Nanobody variants against a Pseudoxanthomonas acyl carrier protein

The surface that this nanobody covers on the acyl carrier protein of Pseudoxanthomonas is formed by two helical stretches and nearby loop residues, with phenylalanines set among acidic and other polar side chains. All structures and binding outcomes here come from computation, and none is measured.

The target sequence is: MPQKQQIKEFILQNFLFSDDPSAVGDQDSLIQGGIIDSTGIHELVFFLEDAFKLQIAAEEMTPANFDTIQTVDAFVSRKLAVAV

The starting nanobody is: QVQLVESGGALVQPGGSLRLSCAASGFISSIYSMRWYRQAPGKEREWVAAIGIKFGRTTYEDSVKGRFTISRDDARNTVYLQMNSLKPEDTAVYYCAAKVRLPSDDDNTYTFYDHWGQGTQVTVSS

Predicted structure:
Amino acid sequence: MPQKQQIKEFILQNFLFSDDPSAVGDQDSLIQGGIIDSTGIHELVFFLEDAFKLQIAAEEMTPANFDTIQTVDAFVSRKLAVAV
Amino acid sequence: QVQLVESGGALVQPGGSLRLSCAASGFISSIYSMRWYRQAPGKEREWVAAIGIKFGRTTYEDSVKGRFTISRDDARNTVYLQMNSLKPEDTAVYYCAAKVRLPSDDDNTYTFYDHWGQGTQVTVSS
Repeated sequence: MPQKQQIKEFILQNFLFSDDPSAVGDQDSLIQGGIIDSTGIHELVFFLEDAFKLQIAAEEMTPANFDTIQTVDAFVSRKLAVAV
Repeated sequence: QVQLVESGGALVQPGGSLRLSCAASGFISSIYSMRWYRQAPGKEREWVAAIGIKFGRTTYEDSVKGRFTISRDDARNTVYLQMNSLKPEDTAVYYCAAKVRLPSDDDNTYTFYDHWGQGTQVTVSS
């Protein structure tokens, strides 16, 4: 199962209440687009820790890391590479 | 599928303490986060605290920070809410909720939903 597809499915279902992959682009701003806020970042982190077995530090919970599906996917990939 | 049973609600005096419990059963391996919400008479249900199952990450609504602590007993599949320094405005029905992630039937995707307990009454009154 592709990593980015899992992240996108979570965002579609939990923030957009949609099953349409075109409802959000991978490079669309989640924050400026009003899709997630500070509460939404916490919700996303709960999901990422469960789905990818990652421990995410409080200082990593920033808009820069979570503003788009693509940046979230890149962040998860960086965490997985270090967790060896 | 998932079953949640809250307990521990009671009448307490202002300044008192109380511990709520939420016992989970059924397909509990699909739960990734547990929550407490509360609903006062005539008000909308509001989030209070959350805990992540994998790593125990906790978050709190601002008005309860420093007074309430959410915790989990992995062996008993039970989440607790320790409530200290209780105030009359904490009076509410307290609900346990579970965030569930299940695999979809048709491929490598997931379905997400919330499951709710029945609630336990907390009353803070002199």

Numbering runs sequentially along each chain, without an antibody scheme. Each candidate makes one replacement in the nanobody and is compared with the best design so far, initially the starting one.

What is the binding verdict on G52->Y, at a CDR2 glycine that only grazes target F46? Unfavorable: predicted binding is weaker. The candidate has no reliable placement on the target, possibly because there is no room for a ring here. G52 stays.

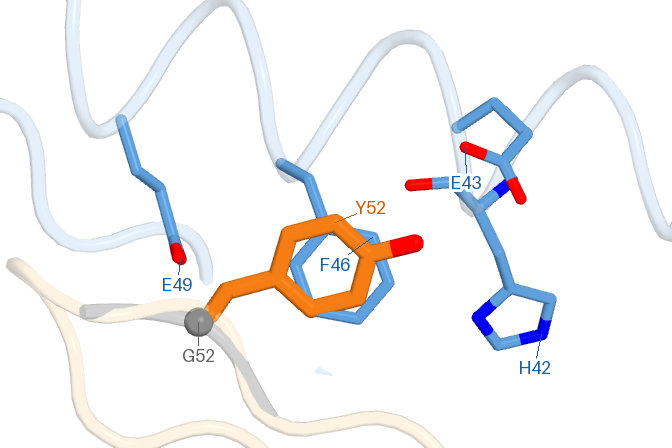
G52->Y laid onto the earlier design's pose, with the old residue gray, the new side chain orange and target H42, E43, F46 and E49 blue. These views use one predicted model apiece and draw its polar contacts as dashes; a bond that most other predictions lack is treated as absent in the text.

Is F55->L harmful or helpful, given that this CDR2 ring rests against target E49, K53, L54 and Q55? Harmful, according to the prediction. No dependable binding arrangement emerges. Leucine is still hydrophobic, but it may cover this stretch less well than a broad, flat ring.

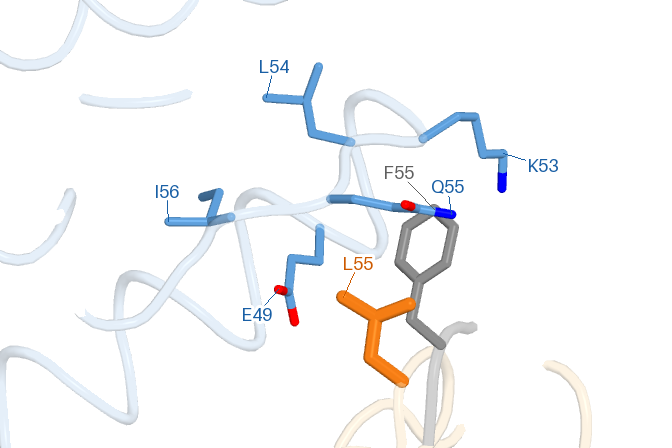
F55->L beside target E49, K53, L54, Q55 and I56.

How does G52->M change affinity, with a flexible chain replacing the glycine that brushes target F46? It is predicted to lower it. The bound position is uncertain, as with tyrosine, which suggests that flexibility does not make up for added bulk here.

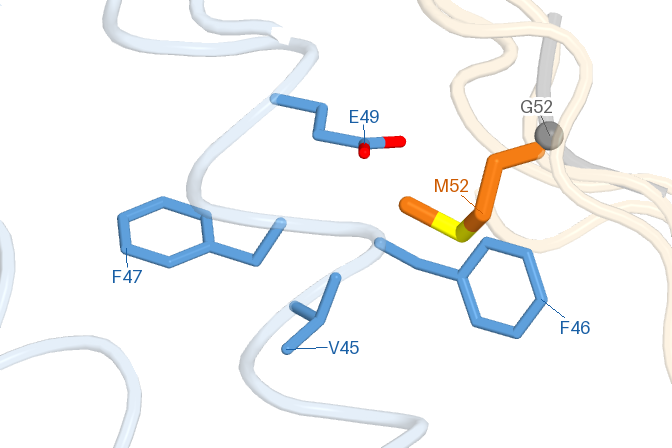
G52->M laid onto the earlier design's pose, near target V45, F46, F47 and E49.

In CDR3, F112 lies against target F10, Q13, N14 and F47, and its backbone hydrogen-bonds to Q13. Is F112->W a good or bad idea for binding? A bad idea: computed binding drops. The complex is too uncertain to interpret, though tryptophan's double ring may be too large for the space between these helical residues.

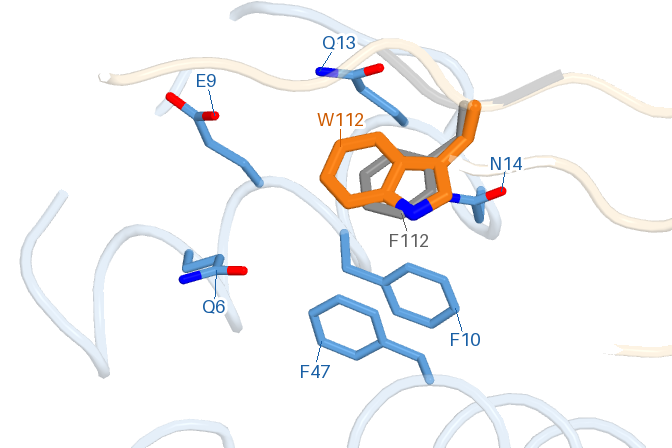
F112->W among target Q6, E9, F10, Q13, N14 and F47.

R57 in CDR2 leans on target V45 and F46, forms a salt bridge with E49 and hydrogen-bonds to the backbone of I56. What is the verdict on R57->S? Indifferent: predicted binding shows no real change, and R57 stays. Serine only skims target F46 and E49. Elsewhere, binder Y32, R35 and K54 gain packing against target F10, E43 and E49 respectively, while binder A50 leaves target F46. These shifts may offset the loss of arginine.

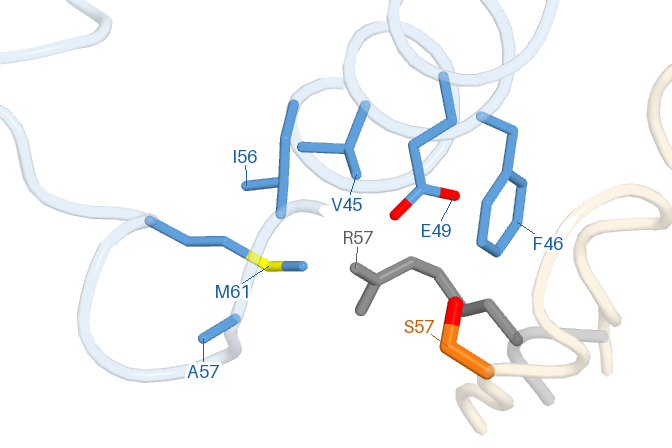
R57->S with target V45, F46, E49, I56, A57 and M61.

Is G52->S, a small addition where glycine lightly meets target F46, harmful or helpful? Harmful, the model suggests. It gives no trustworthy bound structure. Even serine may crowd this spot, or the loop may need a backbone shape that glycine adopts most easily.

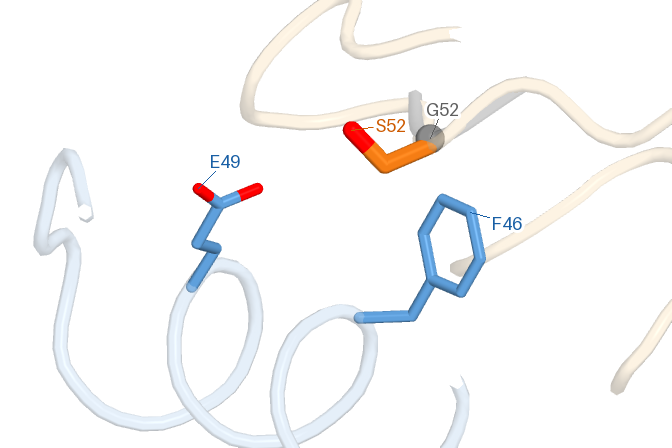
G52->S laid onto the earlier design's pose, near target F46 and E49.

How does R57->N change affinity, when the arginine reaches target V45, F46, E49 and I56? It lowers the expected affinity, and the new contacts cannot be assigned. Asparagine lacks arginine's reach and charge, but so does the tolerated serine, so those losses alone do not explain the result.

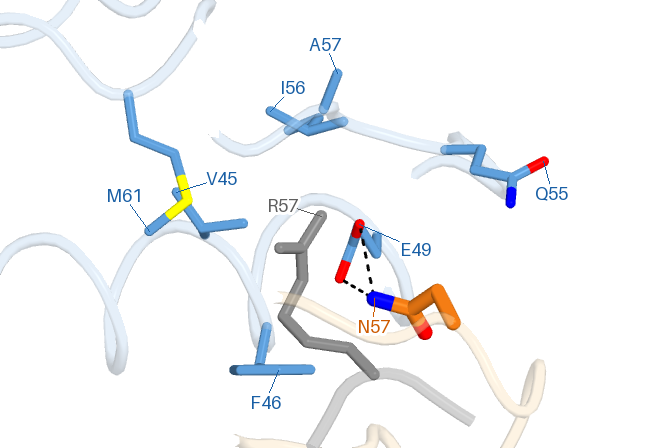
R57->N with nearby target residues, including V45, F46, E49 and I56.

Is R57->F a good or bad idea, putting a ring where arginine lies along target V45 and F46 and pairs with E49? A bad idea: modelled binding falls. The candidate finds no convincing fit. A ring cannot make arginine's polar bonds, and its bulk may prevent the adjustments seen with serine.

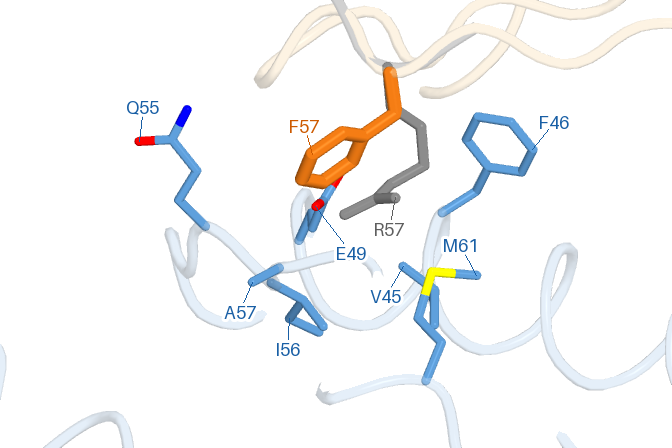
R57->F laid onto the earlier design's pose, with target residues including V45, F46, E49 and I56.

What is the verdict on F112->L, which replaces the ring touching target F10, Q13, N14 and F47? Favorable: predicted binding is stronger, and L112 is carried forward. Leucine gives up F47 but keeps the other contacts, including the backbone hydrogen bond to Q13. Nearby, binder Y110 leaves target M1, settles against E9 and gains hydrogen bonds to the backbone of Q6 and F10. The smaller side chain probably lets CDR3 sit more snugly along this helix.

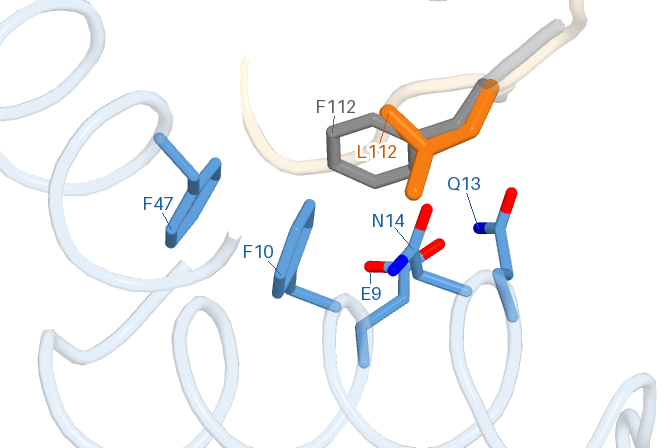
F112->L among target E9, F10, Q13, N14 and F47.

With binder L112 in place, is G52->S harmful or helpful at the glycine that still just reaches target F46? Very harmful, by prediction. Again no reliable complex results, so the change in CDR3 does not seem to relax the constraint on this part of CDR2.

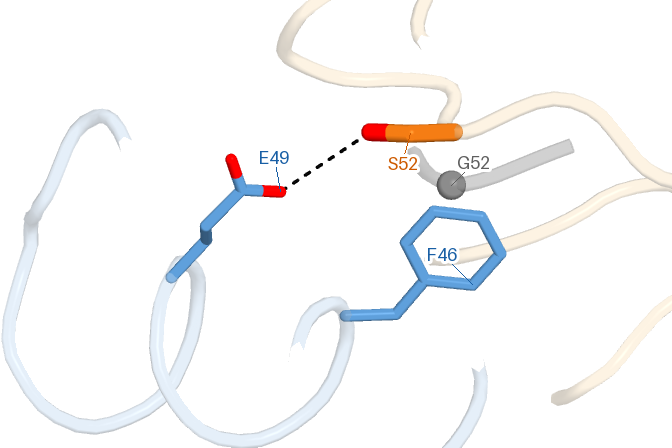
G52->S beside target F46 and E49.

How does R57->L change affinity, given arginine's packing against target V45 and F46 and its bonds to E49 and I56? It is predicted to lower it sharply. The binding geometry is unresolved. Like phenylalanine, leucine may occupy space beside an acid and a backbone group while offering neither a polar partner.

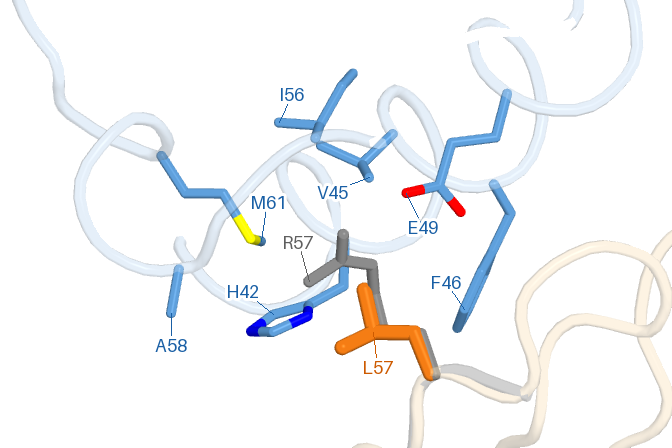
R57->L laid onto the earlier design's pose, with target residues including V45, F46, E49 and I56.

Y110 in CDR3 contacts target Q6, E9, F10 and F47, hydrogen-bonds to the backbone of Q6 and F10, and bonds through its own backbone to Q13. Is Y110->K a good or bad idea? A bad idea: computed binding drops, with no clear placement on the target. Lysine could in principle pair with target E9, but that apparently cannot replace tyrosine's ring and hydroxyl.

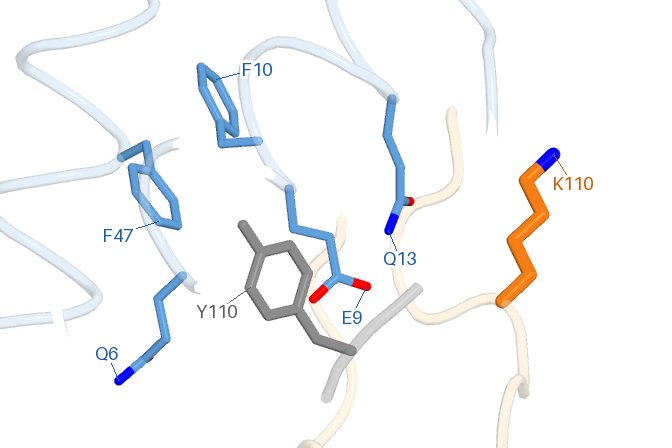
Y110->K laid onto the earlier design's pose, near target Q6, E9, F10, Q13 and F47.

What is the verdict on T59->I, at a CDR2 threonine resting on target H42 and F46? Favorable: modelled binding is stronger, and I59 joins L112 in the best design so far. Isoleucine touches the same target residues. It keeps threonine's branched shape but is larger and has no hydroxyl, which probably makes it a better match for these rings.

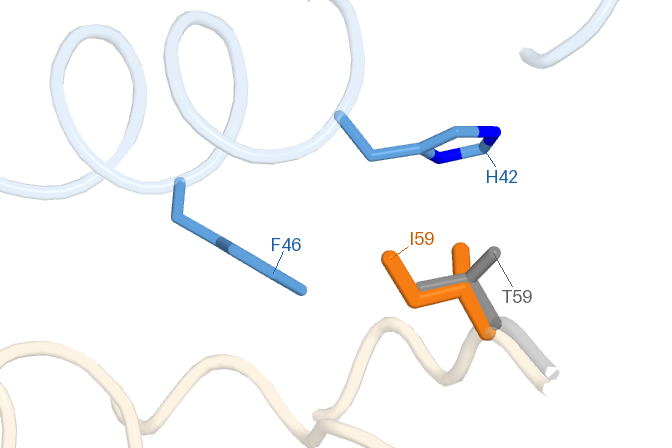
T59->I beside target H42 and F46.

Is Y32->F harmful or helpful, where the CDR1 tyrosine nestles against target F10, F46, F47 and D50? Very harmful, the prediction says. No credible bound arrangement remains, although only a hydroxyl is removed. That group may suit the polar edge near target D50, but the packing contacts do not explain so large a loss.

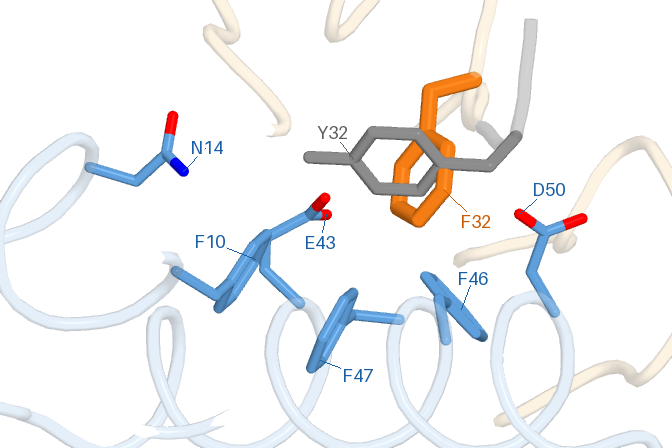
Y32->F among target F10, N14, E43, F46, F47 and D50.

How does K54->S change affinity, at a CDR2 lysine lying against target E49 and K53? It raises predicted affinity greatly, and S54 is carried forward. Serine hydrogen-bonds to target D50 and K53 and packs against D50. Binder T109 gains a hydrogen bond to target E9, while binder R101 loses its salt bridge to target D50. The likely benefit is that a short polar group bonds at close range and no longer puts a positive charge beside the target's lysine.

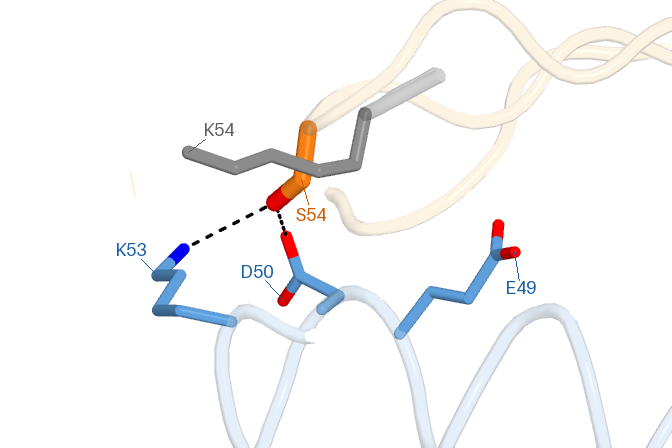
K54->S beside target E49, D50 and K53.

Is R57->E a good or bad idea, at the arginine that pairs with target E49 and contacts V45, F46 and I56? A bad idea: expected binding drops steeply. Glutamate loses those interactions and sets its negative charge near E49, so repulsion is a likely cause. Binder S54 also loses its hydrogen bond to target K53. Gains elsewhere, including a hydrogen bond from binder K99 to target N14 and the restored bridge from binder R101 to target D50, do not compensate.

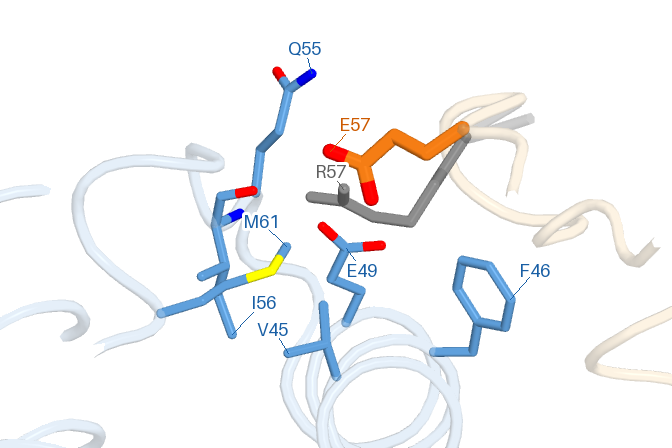
R57->E with target V45, F46, E49, Q55, I56 and M61.

What is the verdict on R57->H, at the same arginine spanning target V45, F46, E49 and I56? Unfavorable: predicted binding is much weaker. Histidine hydrogen-bonds to target E49 and the I56 backbone and touches M61, but it lacks the salt bridge and the packing against V45 and F46. Hydrogen bonds from binder S54 to target K53 and from binder T109 to target E9 also disappear. The shorter ring may make its own bonds at the expense of the wider fit.

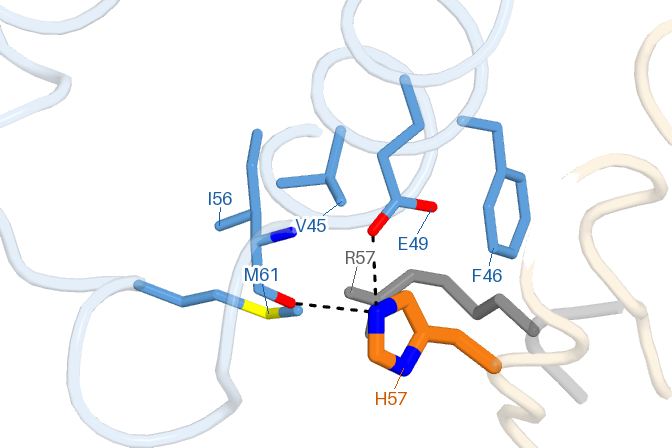
R57->H with target V45, F46, E49, I56 and M61.

Is F55->S harmful or helpful, where the ring covers target E49, K53, L54 and Q55? Harmful, as modelled. Serine touches and hydrogen-bonds to E49 but leaves the loop residues uncovered, and binder S54 loses its hydrogen bonds to target D50 and K53. Together with the leucine result, this suggests that the ring supplies broad contact and may also steady its neighbor.

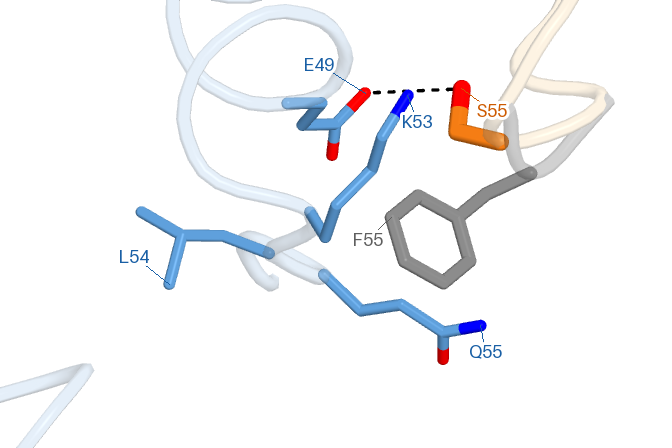
F55->S beside target E49, K53, L54 and Q55.

How does L112->K change affinity, when leucine sits against target F10, Q13 and N14 with a backbone hydrogen bond to Q13? It lowers the computed affinity. Lysine touches target N14 and F17, abandoning F10 and Q13. Among other shifts, binder Y32 loses target F47, and binder R101 regains target D50 but approaches the like-charged K53. A charged tip probably turns away from the hydrophobic spot that leucine fills.

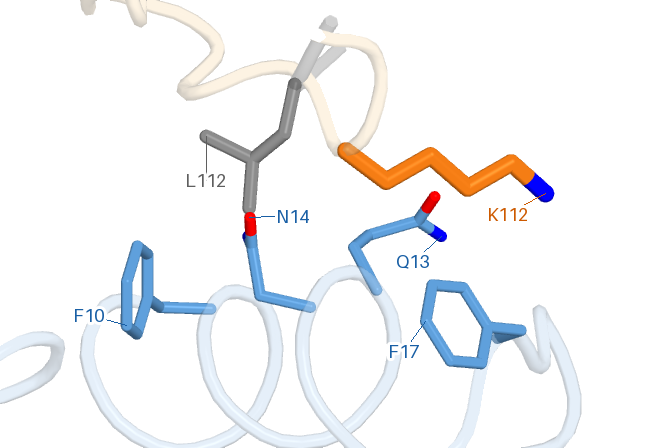
L112->K among target F10, Q13, N14 and F17.

The best design overall combines K54->S, T59->I and F112->L, and it is predicted to bind far better than the starting nanobody.

Its sequence is: QVQLVESGGALVQPGGSLRLSCAASGFISSIYSMRWYRQAPGKEREWVAAIGISFGRTIYEDSVKGRFTISRDDARNTVYLQMNSLKPEDTAVYYCAAKVRLPSDDDNTYTLYDHWGQGTQVTVSS

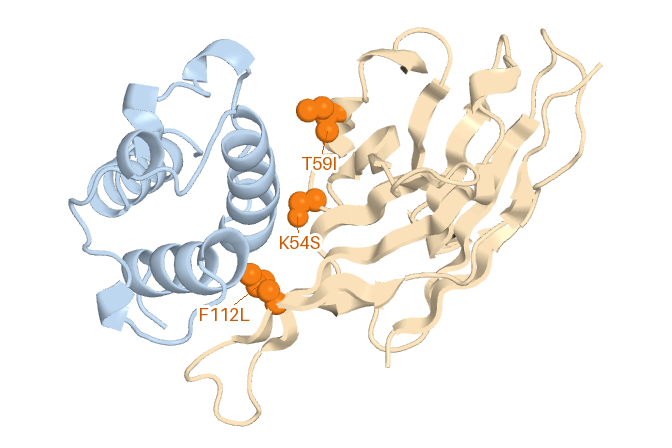
The whole final complex, with the target pale blue, the binder pale orange and the side chains that differ from the start as orange spheres.

The predictions favor a binder that covers the target's F10, F46 and F47 with closely fitting side chains and bonds to the polar groups around them. Binder Y32, S33, A50, R57 and I59 surround target F46, while binder R35 pairs with target E43. In this region the predictions prefer tyrosine to phenylalanine at binder position 32, isoleucine to threonine at 59, and glycine to every alternative tried at 52.

Where the target's helix runs into the K53 loop, they favor a small hydrogen-bonding serine at binder position 54, an aromatic ring at 55 and arginine at 57, although serine at 57 does about as well in the starting design. Along the target helix bearing F10 and Q13, they favor tyrosine at binder position 110 and a medium-sized aliphatic leucine at 112.

In the binder, the predictions argue against adding a side chain at 52, removing the hydroxyl at 32, or giving up the rings at 55 and 110. They also disfavor tryptophan or lysine at 112 and, at 57, asparagine, histidine, a hydrophobic side chain or an acid facing target E49. A salt bridge alone is a poor guide: the one from binder R101 to target D50 is absent from the best design and present in several candidates predicted to bind more weakly.